Target, a DUF5758 domain-containing protein from Eubacteriales: MKVLVFFKLYCPETGAFIGYKKCFNFRMVQLLIPSDAKRVSATSNACRCDKAKVLSITSIDGRESFKSARAYADENFIYIVGETIVAEDFNENRWKESTTGIHFFLTREEAIGYL

Starting design, a 94-residue minibinder: GEEDEIIDEQLLEVEEELEEADDEEEIEKILKKLLQYLLDNFDNITKKQLKKYEKLLKRLEKKAEKHMSKSFKHISEQFKQVMKNARQQIKDNQ

This is the structural model for those sequences.
Amino acid sequence: MKVLVFFKLYCPETGAFIGYKKCFNFRMVQLLIPSDAKRVSATSNACRCDKAKVLSITSIDGRESFKSARAYADENFIYIVGETIVAEDFNENRWKESTTGIHFFLTREEAIGYL
Amino acid sequence: GEEDEIIDEQLLEVEEELEEADDEEEIEKILKKLLQYLLDNFDNITKKQLKKYEKLLKRLEKKAEKHMSKSFKHISEQFKQVMKNARQQIKDNQ
Repeated sequence: MKVLVFFKLYCPETGAFIGYKKCFNFRMVQLLIPSDAKRVSATSNACRCDKAKVLSITSIDGRESFKSARAYADENFIYIVGETIVAEDFNENRWKESTTGIHFFLTREEAIGYL
Repeated sequence: GEEDEIIDEQLLEVEEELEEADDEEEIEKILKKLLQYLLDNFDNITKKQLKKYEKLLKRLEKKAEKHMSKSFKHISEQFKQVMKNARQQIKDNQ
């Protein structure tokens, strides 16, 4: 009866949604996680997905816009506004928090507080 | 196409719900629903449909005018950012 509670994700389990990621040079990346994206979370508010579309990249206060941002954890991972990023090596094991995938938070505040 | 019919039905549903909405909770729920439809259909939205999204958002903002919560304002801003991206994508595909 209560098995579904044990598998509940922090992020929406179905449908598309918006997530956020802080990147180098104090840039905030706003992501669209599409409805067909795989998504997982473990015990914290940190989430991972296998693909996301970059909606916008701004300064932390939102007053400046940028075309790209470099990820902290993977210097080869560059977010570009308008492009979809796919993590082909995405690890579906939800209990491995520091593994492959696009890492994100549900709110700007959570993404800022990560550091 | 079939996606066009689904999107048009969703927009009509929202318009009908908006017509009957009277309080802040209903208006915010409708805004969230409309945003969810926009996100789910992002790659399939036509220019005509995007204009309908814009019109419905403006009607929602007008109905919420005196009671616009911080949550409503945040969601509305996200909506506008998504519409900007959708508009650019439509332009790029032409």

The target's site consisted mostly of strand residues, including Phe17, Ile18, Tyr20, Gln30, Leu32, Lys53 and Leu55, bordered by loop residues such as Ala16 and Ser35 and by Arg108 on a helix. The binder faced it with helix 2, the loop that follows, and helix 4. All structures and binding effects here were computed, and only experiments could confirm them.

## Design 1: L39I/Q81W

The starting design served as the current lead. Its Leu39, in helix 2, packed against the target's Ala16, Phe17, Ile18 and Leu32, while Gln81, in helix 4, hydrogen-bonded to the target's Gln30. The predicted interaction suffered with L39I/Q81W, and no reliable complex emerged. Isoleucine's branching or tryptophan's bulk may have fitted poorly, but their effects could not be separated.

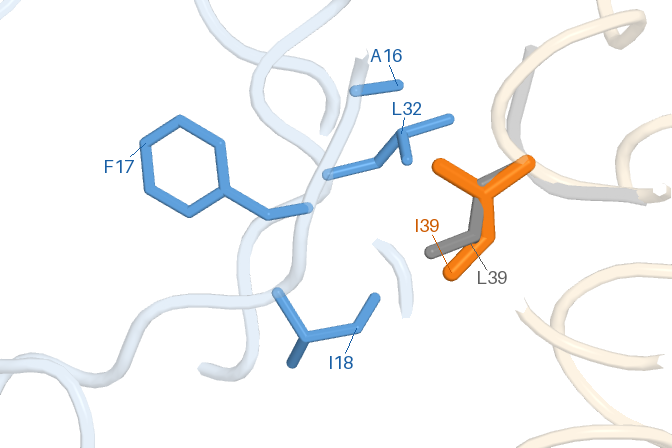
L39I beside target Ala16, Phe17, Ile18 and Leu32, with the old side chain gray, the new one orange and target residues blue. The close-ups each come from a single predicted structure, whose polar contacts are dashed; the text counts only contacts that most of the models share.

## Design 2: D43N

Asp43, in the binder's loop, only grazed the target's Lys53. Bearing D43N, the binder was predicted to bind less strongly, and its placement became uncertain. Asparagine keeps the size but drops the charge, so attraction to the lysine may have mattered despite the marginal contact.

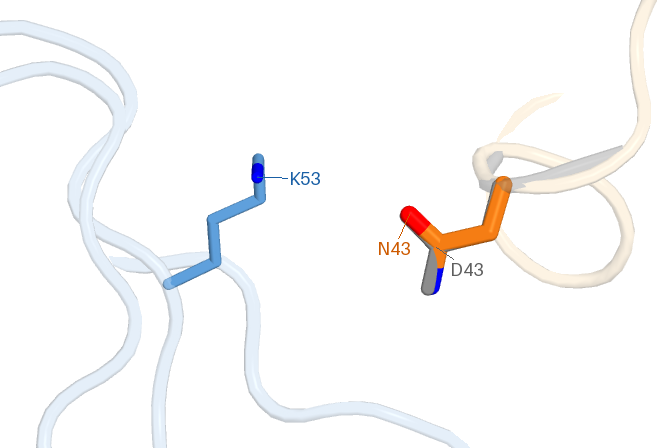
D43N near target Lys53, with the variant superposed on the earlier design's pose.

## Design 3: D40E/F42M

The binder's Asp40, in helix 2, hydrogen-bonded to the backbone of target Ala16, and its loop residue Phe42 lay against Leu32, Lys53 and Leu55. With D40E/F42M, computed binding worsened, leaving no trustworthy pose. Glutamate may have overshot the backbone partner, or flexible methionine may have been a poor substitute for a flat ring.

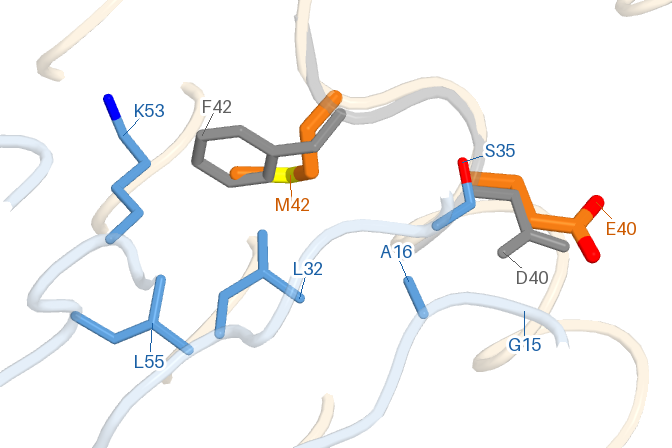
D40E/F42M, overlaid on the earlier design's pose, with target Ala16, Leu32, Lys53 and Leu55.

## Design 4: L39A/D40A

These replacements shortened both the binder's Leu39, on the hydrophobic patch around target Ile18, and Asp40, the partner of the Ala16 backbone. The binder with L39A/D40A was predicted to underperform the current lead and could not be placed with confidence. Alanine offers little packing surface and no side-chain hydrogen bond, and either loss could have been responsible.

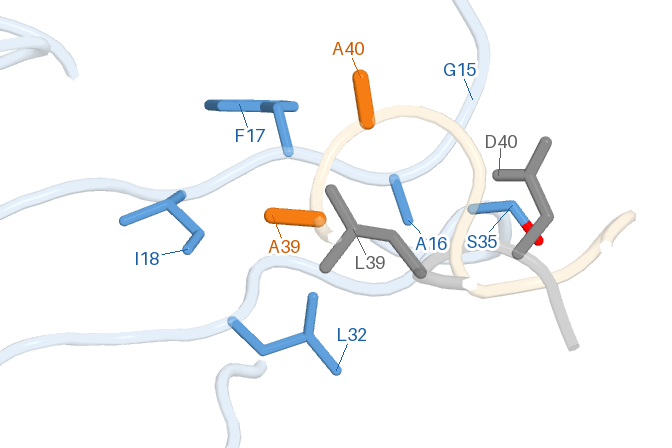
L39A/D40A with target Ala16, Phe17, Ile18 and Leu32.

## Design 5: L39P/D40S

Proline took over from the binder's packing residue Leu39, and serine from the hydrogen-bonding Asp40. L39P/D40S was expected to weaken binding, and the complex was poorly defined. Proline lacks the backbone NH that a helix uses and may have distorted helix 2, while serine may have been too short to reach target Ala16.

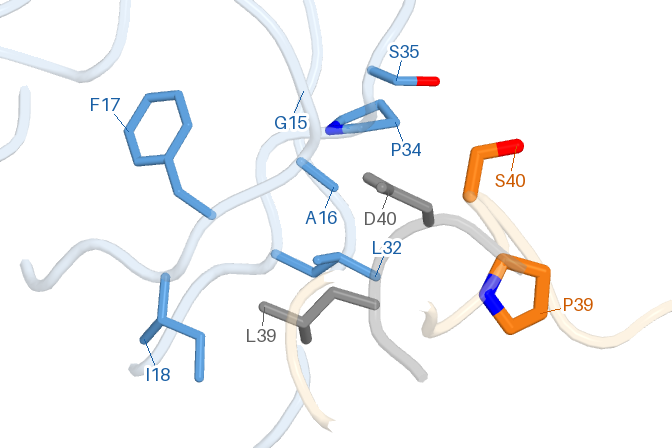
L39P/D40S, superposed on the earlier design's pose, near target Ala16, Phe17, Ile18 and Leu32.

## Design 6: D40M

Here only the binder's Asp40 changed, exchanging the carboxylate that met the target's Ala16 backbone for a nonpolar chain. D40M seemed to leave predicted affinity lower, with no dependable binding mode. Methionine suits helices but is a poor hydrogen-bond partner, which suggested that the polar contact mattered in its own right.

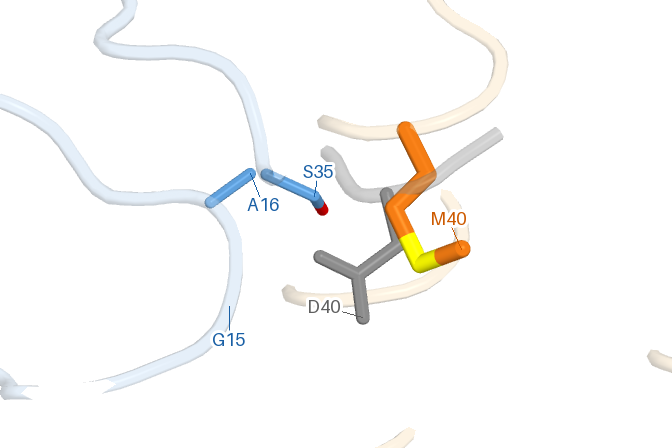
D40M beside target Gly15, Ala16 and Ser35.

## Design 7: L39A/D40L

Alanine replaced the binder's Leu39, which covered target Phe17, Ile18 and Leu32, and leucine replaced Asp40, which bonded to Ala16. The modelled interaction suffered with L39A/D40L, and no convincing pose was found. A leucine one position along points in a different direction, so it probably restored neither the packing nor the hydrogen bond.

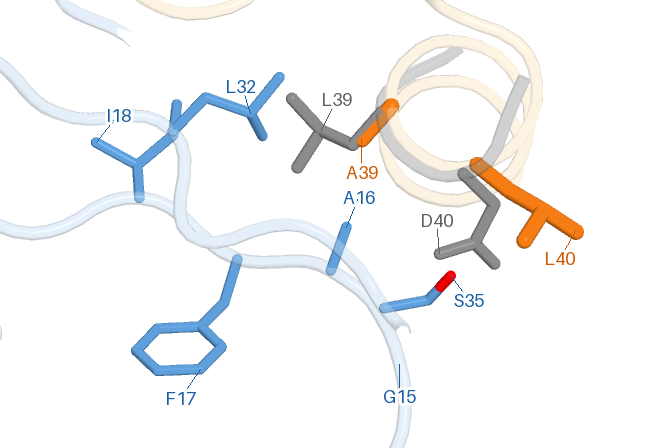
L39A/D40L, laid over the earlier design's pose, with target Ala16, Ile18, Leu32 and Ser35.

## Design 8: D40G

Glycine removed the side chain of the binder's Asp40, its link to the target's Ala16 backbone. Bearing D40G, the binder was computed to hold the target less strongly, and its position was unresolved. Loss of the carboxylate was a likely cause, perhaps compounded by glycine's tendency to loosen helices.

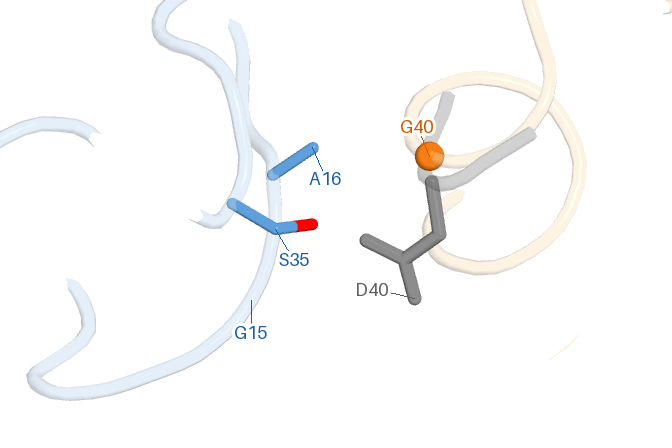
D40G near target Gly15, Ala16 and Ser35.

## Design 9: L39K/Q81N

The binder's Leu39, against target Ile18 and its neighbors, became lysine, and Gln81, bonded to target Gln30, became the shorter asparagine. For L39K/Q81N, predicted binding worsened, without a credible complex. Burying a charge on a hydrophobic patch is costly and could explain this, although Asn81 may also have contributed.

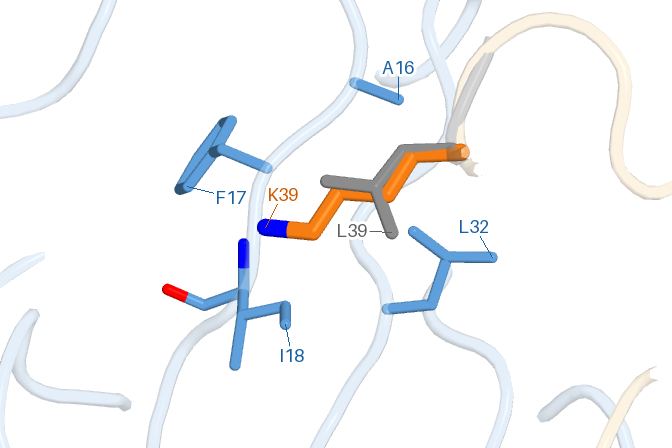
L39K with target Ala16, Phe17, Ile18 and Leu32, the variant superposed on the earlier design's pose.

## Design 10: D40P/F42Y

Proline replaced the binder's Asp40, opposite target Ala16, and a hydroxyl was added to Phe42, which rested on Leu32, Lys53 and Leu55. The binder with D40P/F42Y fell behind the current lead in the predictions and had no reliable placement. Proline removes the carboxylate and can strain a helix, so the result said little about tyrosine.

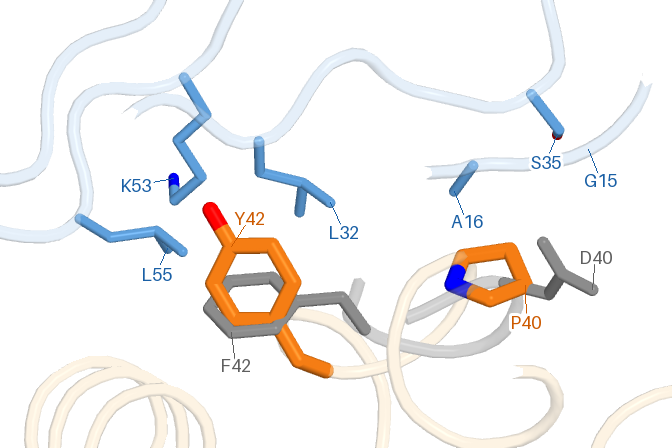
D40P/F42Y, overlaid on the earlier design's pose, with target Ala16, Leu32, Lys53 and Leu55.

## Design 11: N85I

Asn85, in the binder's helix 4, packed against target Leu55 and hydrogen-bonded to its backbone. N85I was expected to improve binding greatly, and this design became the current lead. Ile85 gave up the hydrogen bond but stayed against Leu55. A hydrophobic side chain probably suited the leucine better, and isoleucine also fits a helix more readily than asparagine does.

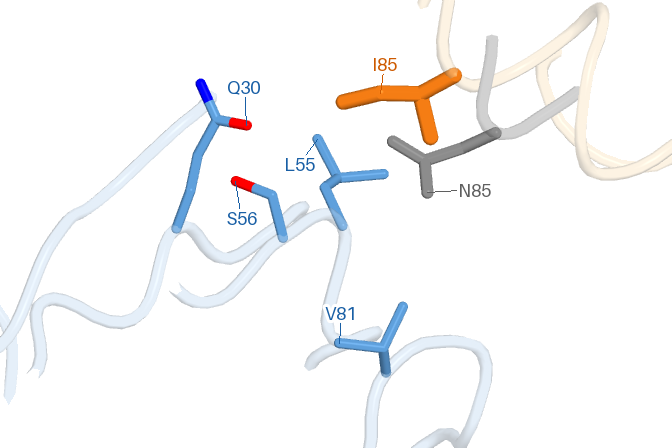
N85I with target Gln30, Leu55, Ser56 and Val81.

## Design 12: D40N/Q78N

On the N85I background, asparagine replaced both Asp40, bonded to target Ala16, and Gln78, which packed against target Ile18 from helix 4. D40N/Q78N appeared to leave predicted affinity far lower, and the pose was no longer dependable. The neutral amide at 40 may have been a weaker hydrogen-bond acceptor, or the shorter side chain at 78 may have fallen short of Ile18.

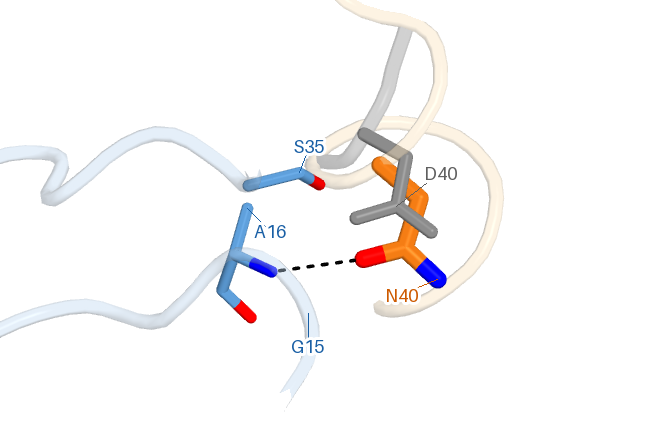
D40N beside target Gly15, Ala16 and Ser35.

## Design 13: H74F/Q81S

In the binder's helix 4, His74 had no lasting target contact, and Gln81 hydrogen-bonded to target Gln30. The predicted interaction benefited from H74F/Q81S, and both replacements joined N85I in the current lead.

Phe74 packed against target Tyr20, and Ser81 kept the bond to Gln30. Along the same helix, Gln78 gained a hydrogen bond to Tyr20, Val82 met Leu55, and Ile85 reached Lys53. In the binder's loop, Phe42 left Leu55, and Asp43 lost the packing and salt bridge it had been making with Lys53. Aromatic packing and a smaller residue at 81 may together have seated helix 4 better, though neither replacement was tested alone.

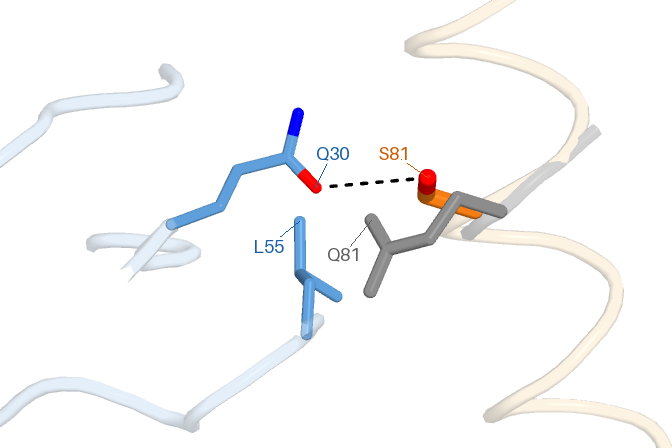
Q81S with target Gln30 and Leu55, the earlier binder superposed on the variant's pose.

## Design 14: E9S/S71M

Neither the binder's Glu9, in helix 1, nor its Ser71, in helix 4, touched the target consistently. Bearing E9S/S71M, the binder was predicted to bind more strongly, and the pair was carried into the current lead. The new side chains made no steady target contact either, so contacts did not explain the gain. An effect on the binder's own fold was possible.

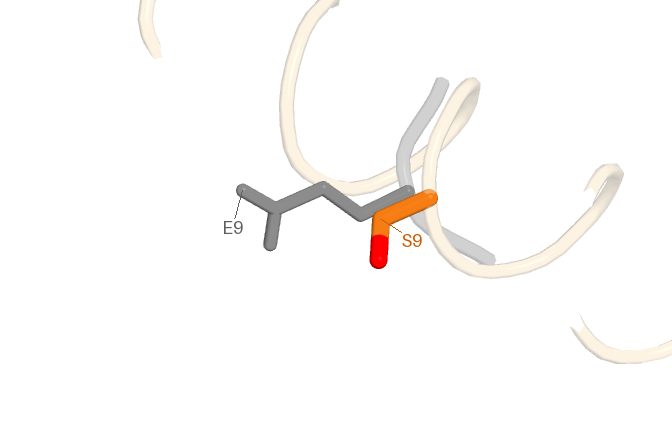
E9S, with no target residue close enough to be drawn.

## Design 15: K70P/K73I

Lys70 and Lys73 sat in the binder's helix 4 with no persistent target contacts. With K70P/K73I, modelled binding worsened, and the current lead was retained. Neither new residue engaged the target, although the binder's Asp40 gained a hydrogen bond to target Ser35. The contacts did not account for the decline, which might have reflected an altered helix or the loss of surface charge.

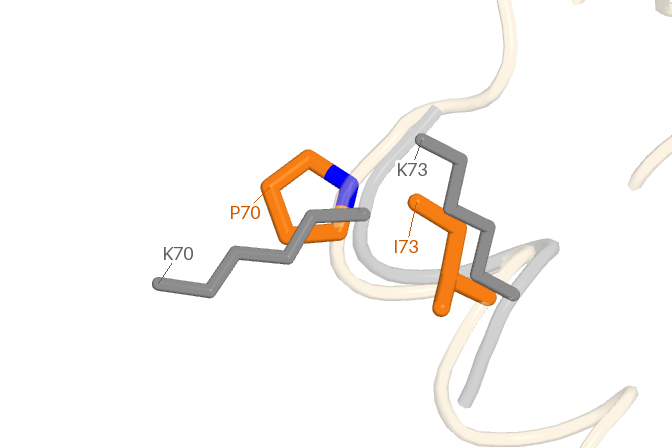
K70P/K73I, with no target residue near enough to be shown.

## Design 16: D40T/F74I

The binder's Asp40 bonded to the target's Ala16 backbone, and Phe74 packed against target Tyr20. The binder with D40T/F74I was predicted to underperform the current lead by a wide margin.

Thr40 only brushed Ala16 and Ser35, and Ile74 made no steady contact. The binder's Gln78 lost its bond to Tyr20, and Glu77 lost a hydrogen bond to Gln30 and a salt bridge to Arg108. Other contacts appeared, from binder Gln36 to Gly15, Phe42 to Leu55 and Asp43 to Lys53, but evidently did not compensate. Both helices seemed to have lost a foothold.

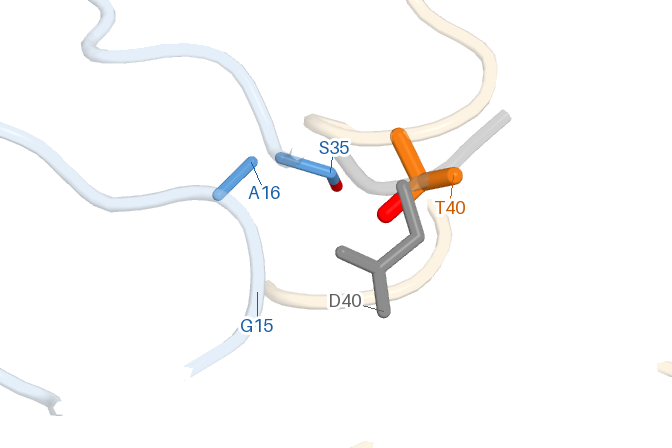
D40T near target Gly15, Ala16 and Ser35.

## Design 17: Q78N

In the current lead, Gln78 both packed against target Ile18 and hydrogen-bonded to Tyr20. Q78N was expected to weaken binding sharply, and it gave no trustworthy complex. Asparagine keeps the amide but is one methylene shorter and less favorable in a helix, so reach or helix stability probably mattered. This replacement alone might also have accounted for the result of design 12.

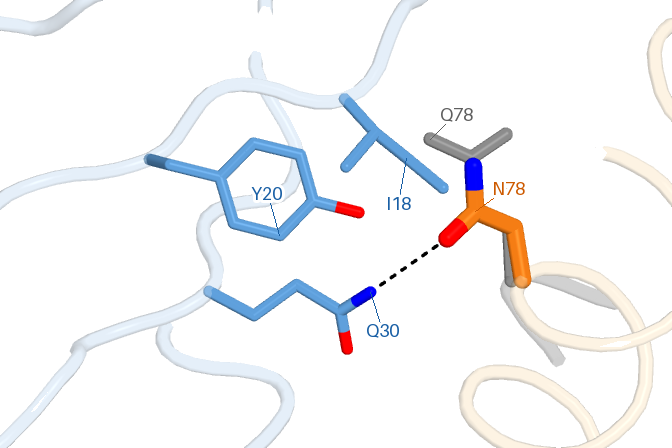
Q78N with target Ile18, Tyr20 and Gln30.

## Design 18: D40E/E77Q

The binder's Asp40 bonded to the target's Ala16 backbone, while Glu77, in helix 4, hydrogen-bonded to Gln30 and formed a salt bridge with Arg108. D40E/E77Q seemed to leave computed affinity much lower, and it was not kept.

Glu40 merely grazed Ala16, and Gln77 held no steady contact. The binder's Phe74, Val82 and Ile85 lost their packing on Tyr20, Leu55 and Lys53 respectively, while Gln36 settled against Gly15 and Ala16, and Phe42 against Leu55. Extra length at 40, lost charge at 77, or both may have shifted helix 4.

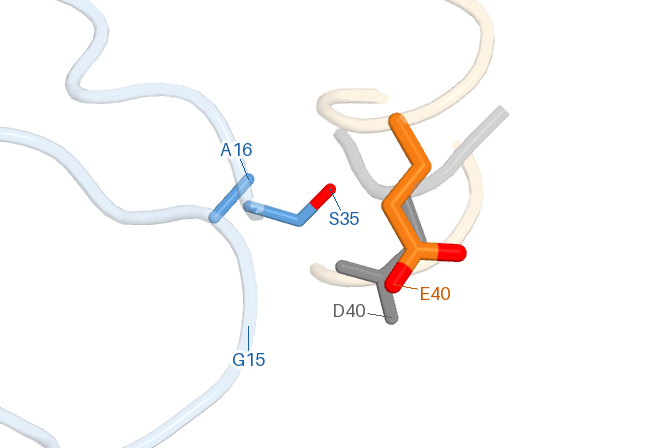
D40E beside target Gly15, Ala16 and Ser35.

## The best design and what the predictions favored

Design 14, carrying E9S/S71M/H74F/Q81S/N85I, was the best overall. It was predicted to bind far better than the starting design, with a confidently modelled interface.

Final sequence: GEEDEIIDSQLLEVEEELEEADDEEEIEKILKKLLQYLLDNFDNITKKQLKKYEKLLKRLEKKAEKHMSKMFKFISEQFKSVMKIARQQIKDNQ

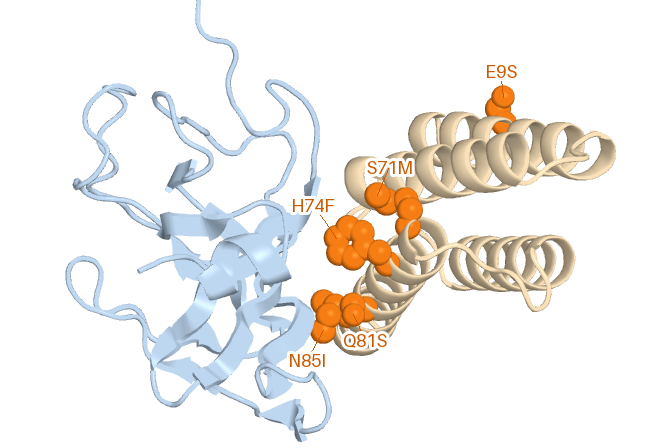
The whole final complex, with the target pale blue, the binder pale orange and the side chains that differ from the start as orange spheres.

In helix 2, the predictions favored Leu39 on the target's Ala16, Phe17, Ile18 and Leu32, with Gln36 and Asp40 hydrogen-bonding to the Ala16 backbone. The loop supplied the ring of Phe42 against Leu32 and Lys53. Every design that altered position 39, 40 or 42 fared worse, although only Asp40 was replaced on its own.

In helix 4, they favored a hydrophobic residue at 85, with isoleucine against target Lys53, Leu55 and Gly82 and the binder's Val82 also on Leu55. N85I was the clearest single gain. Position 78 called for glutamine's reach to Ile18 and Tyr20. An aromatic ring at 74 for Tyr20, an acid at 77 for Arg108 and Gln30, and a small polar residue at 81 for Gln30 were supported only by paired replacements. The binder's Gln89 completed the interface with a hydrogen bond to Lys53.

The predictions argued against shortening Gln78, removing the carboxylate at 40 and, on the starting background, neutralizing Asp43. Less directly, they discouraged charge or lost bulk at 39 and proline in the contacting helices. Overall, they favored nonpolar side chains over the target's hydrophobic strand residues, flanked by polar groups of just the length and charge to meet their partners.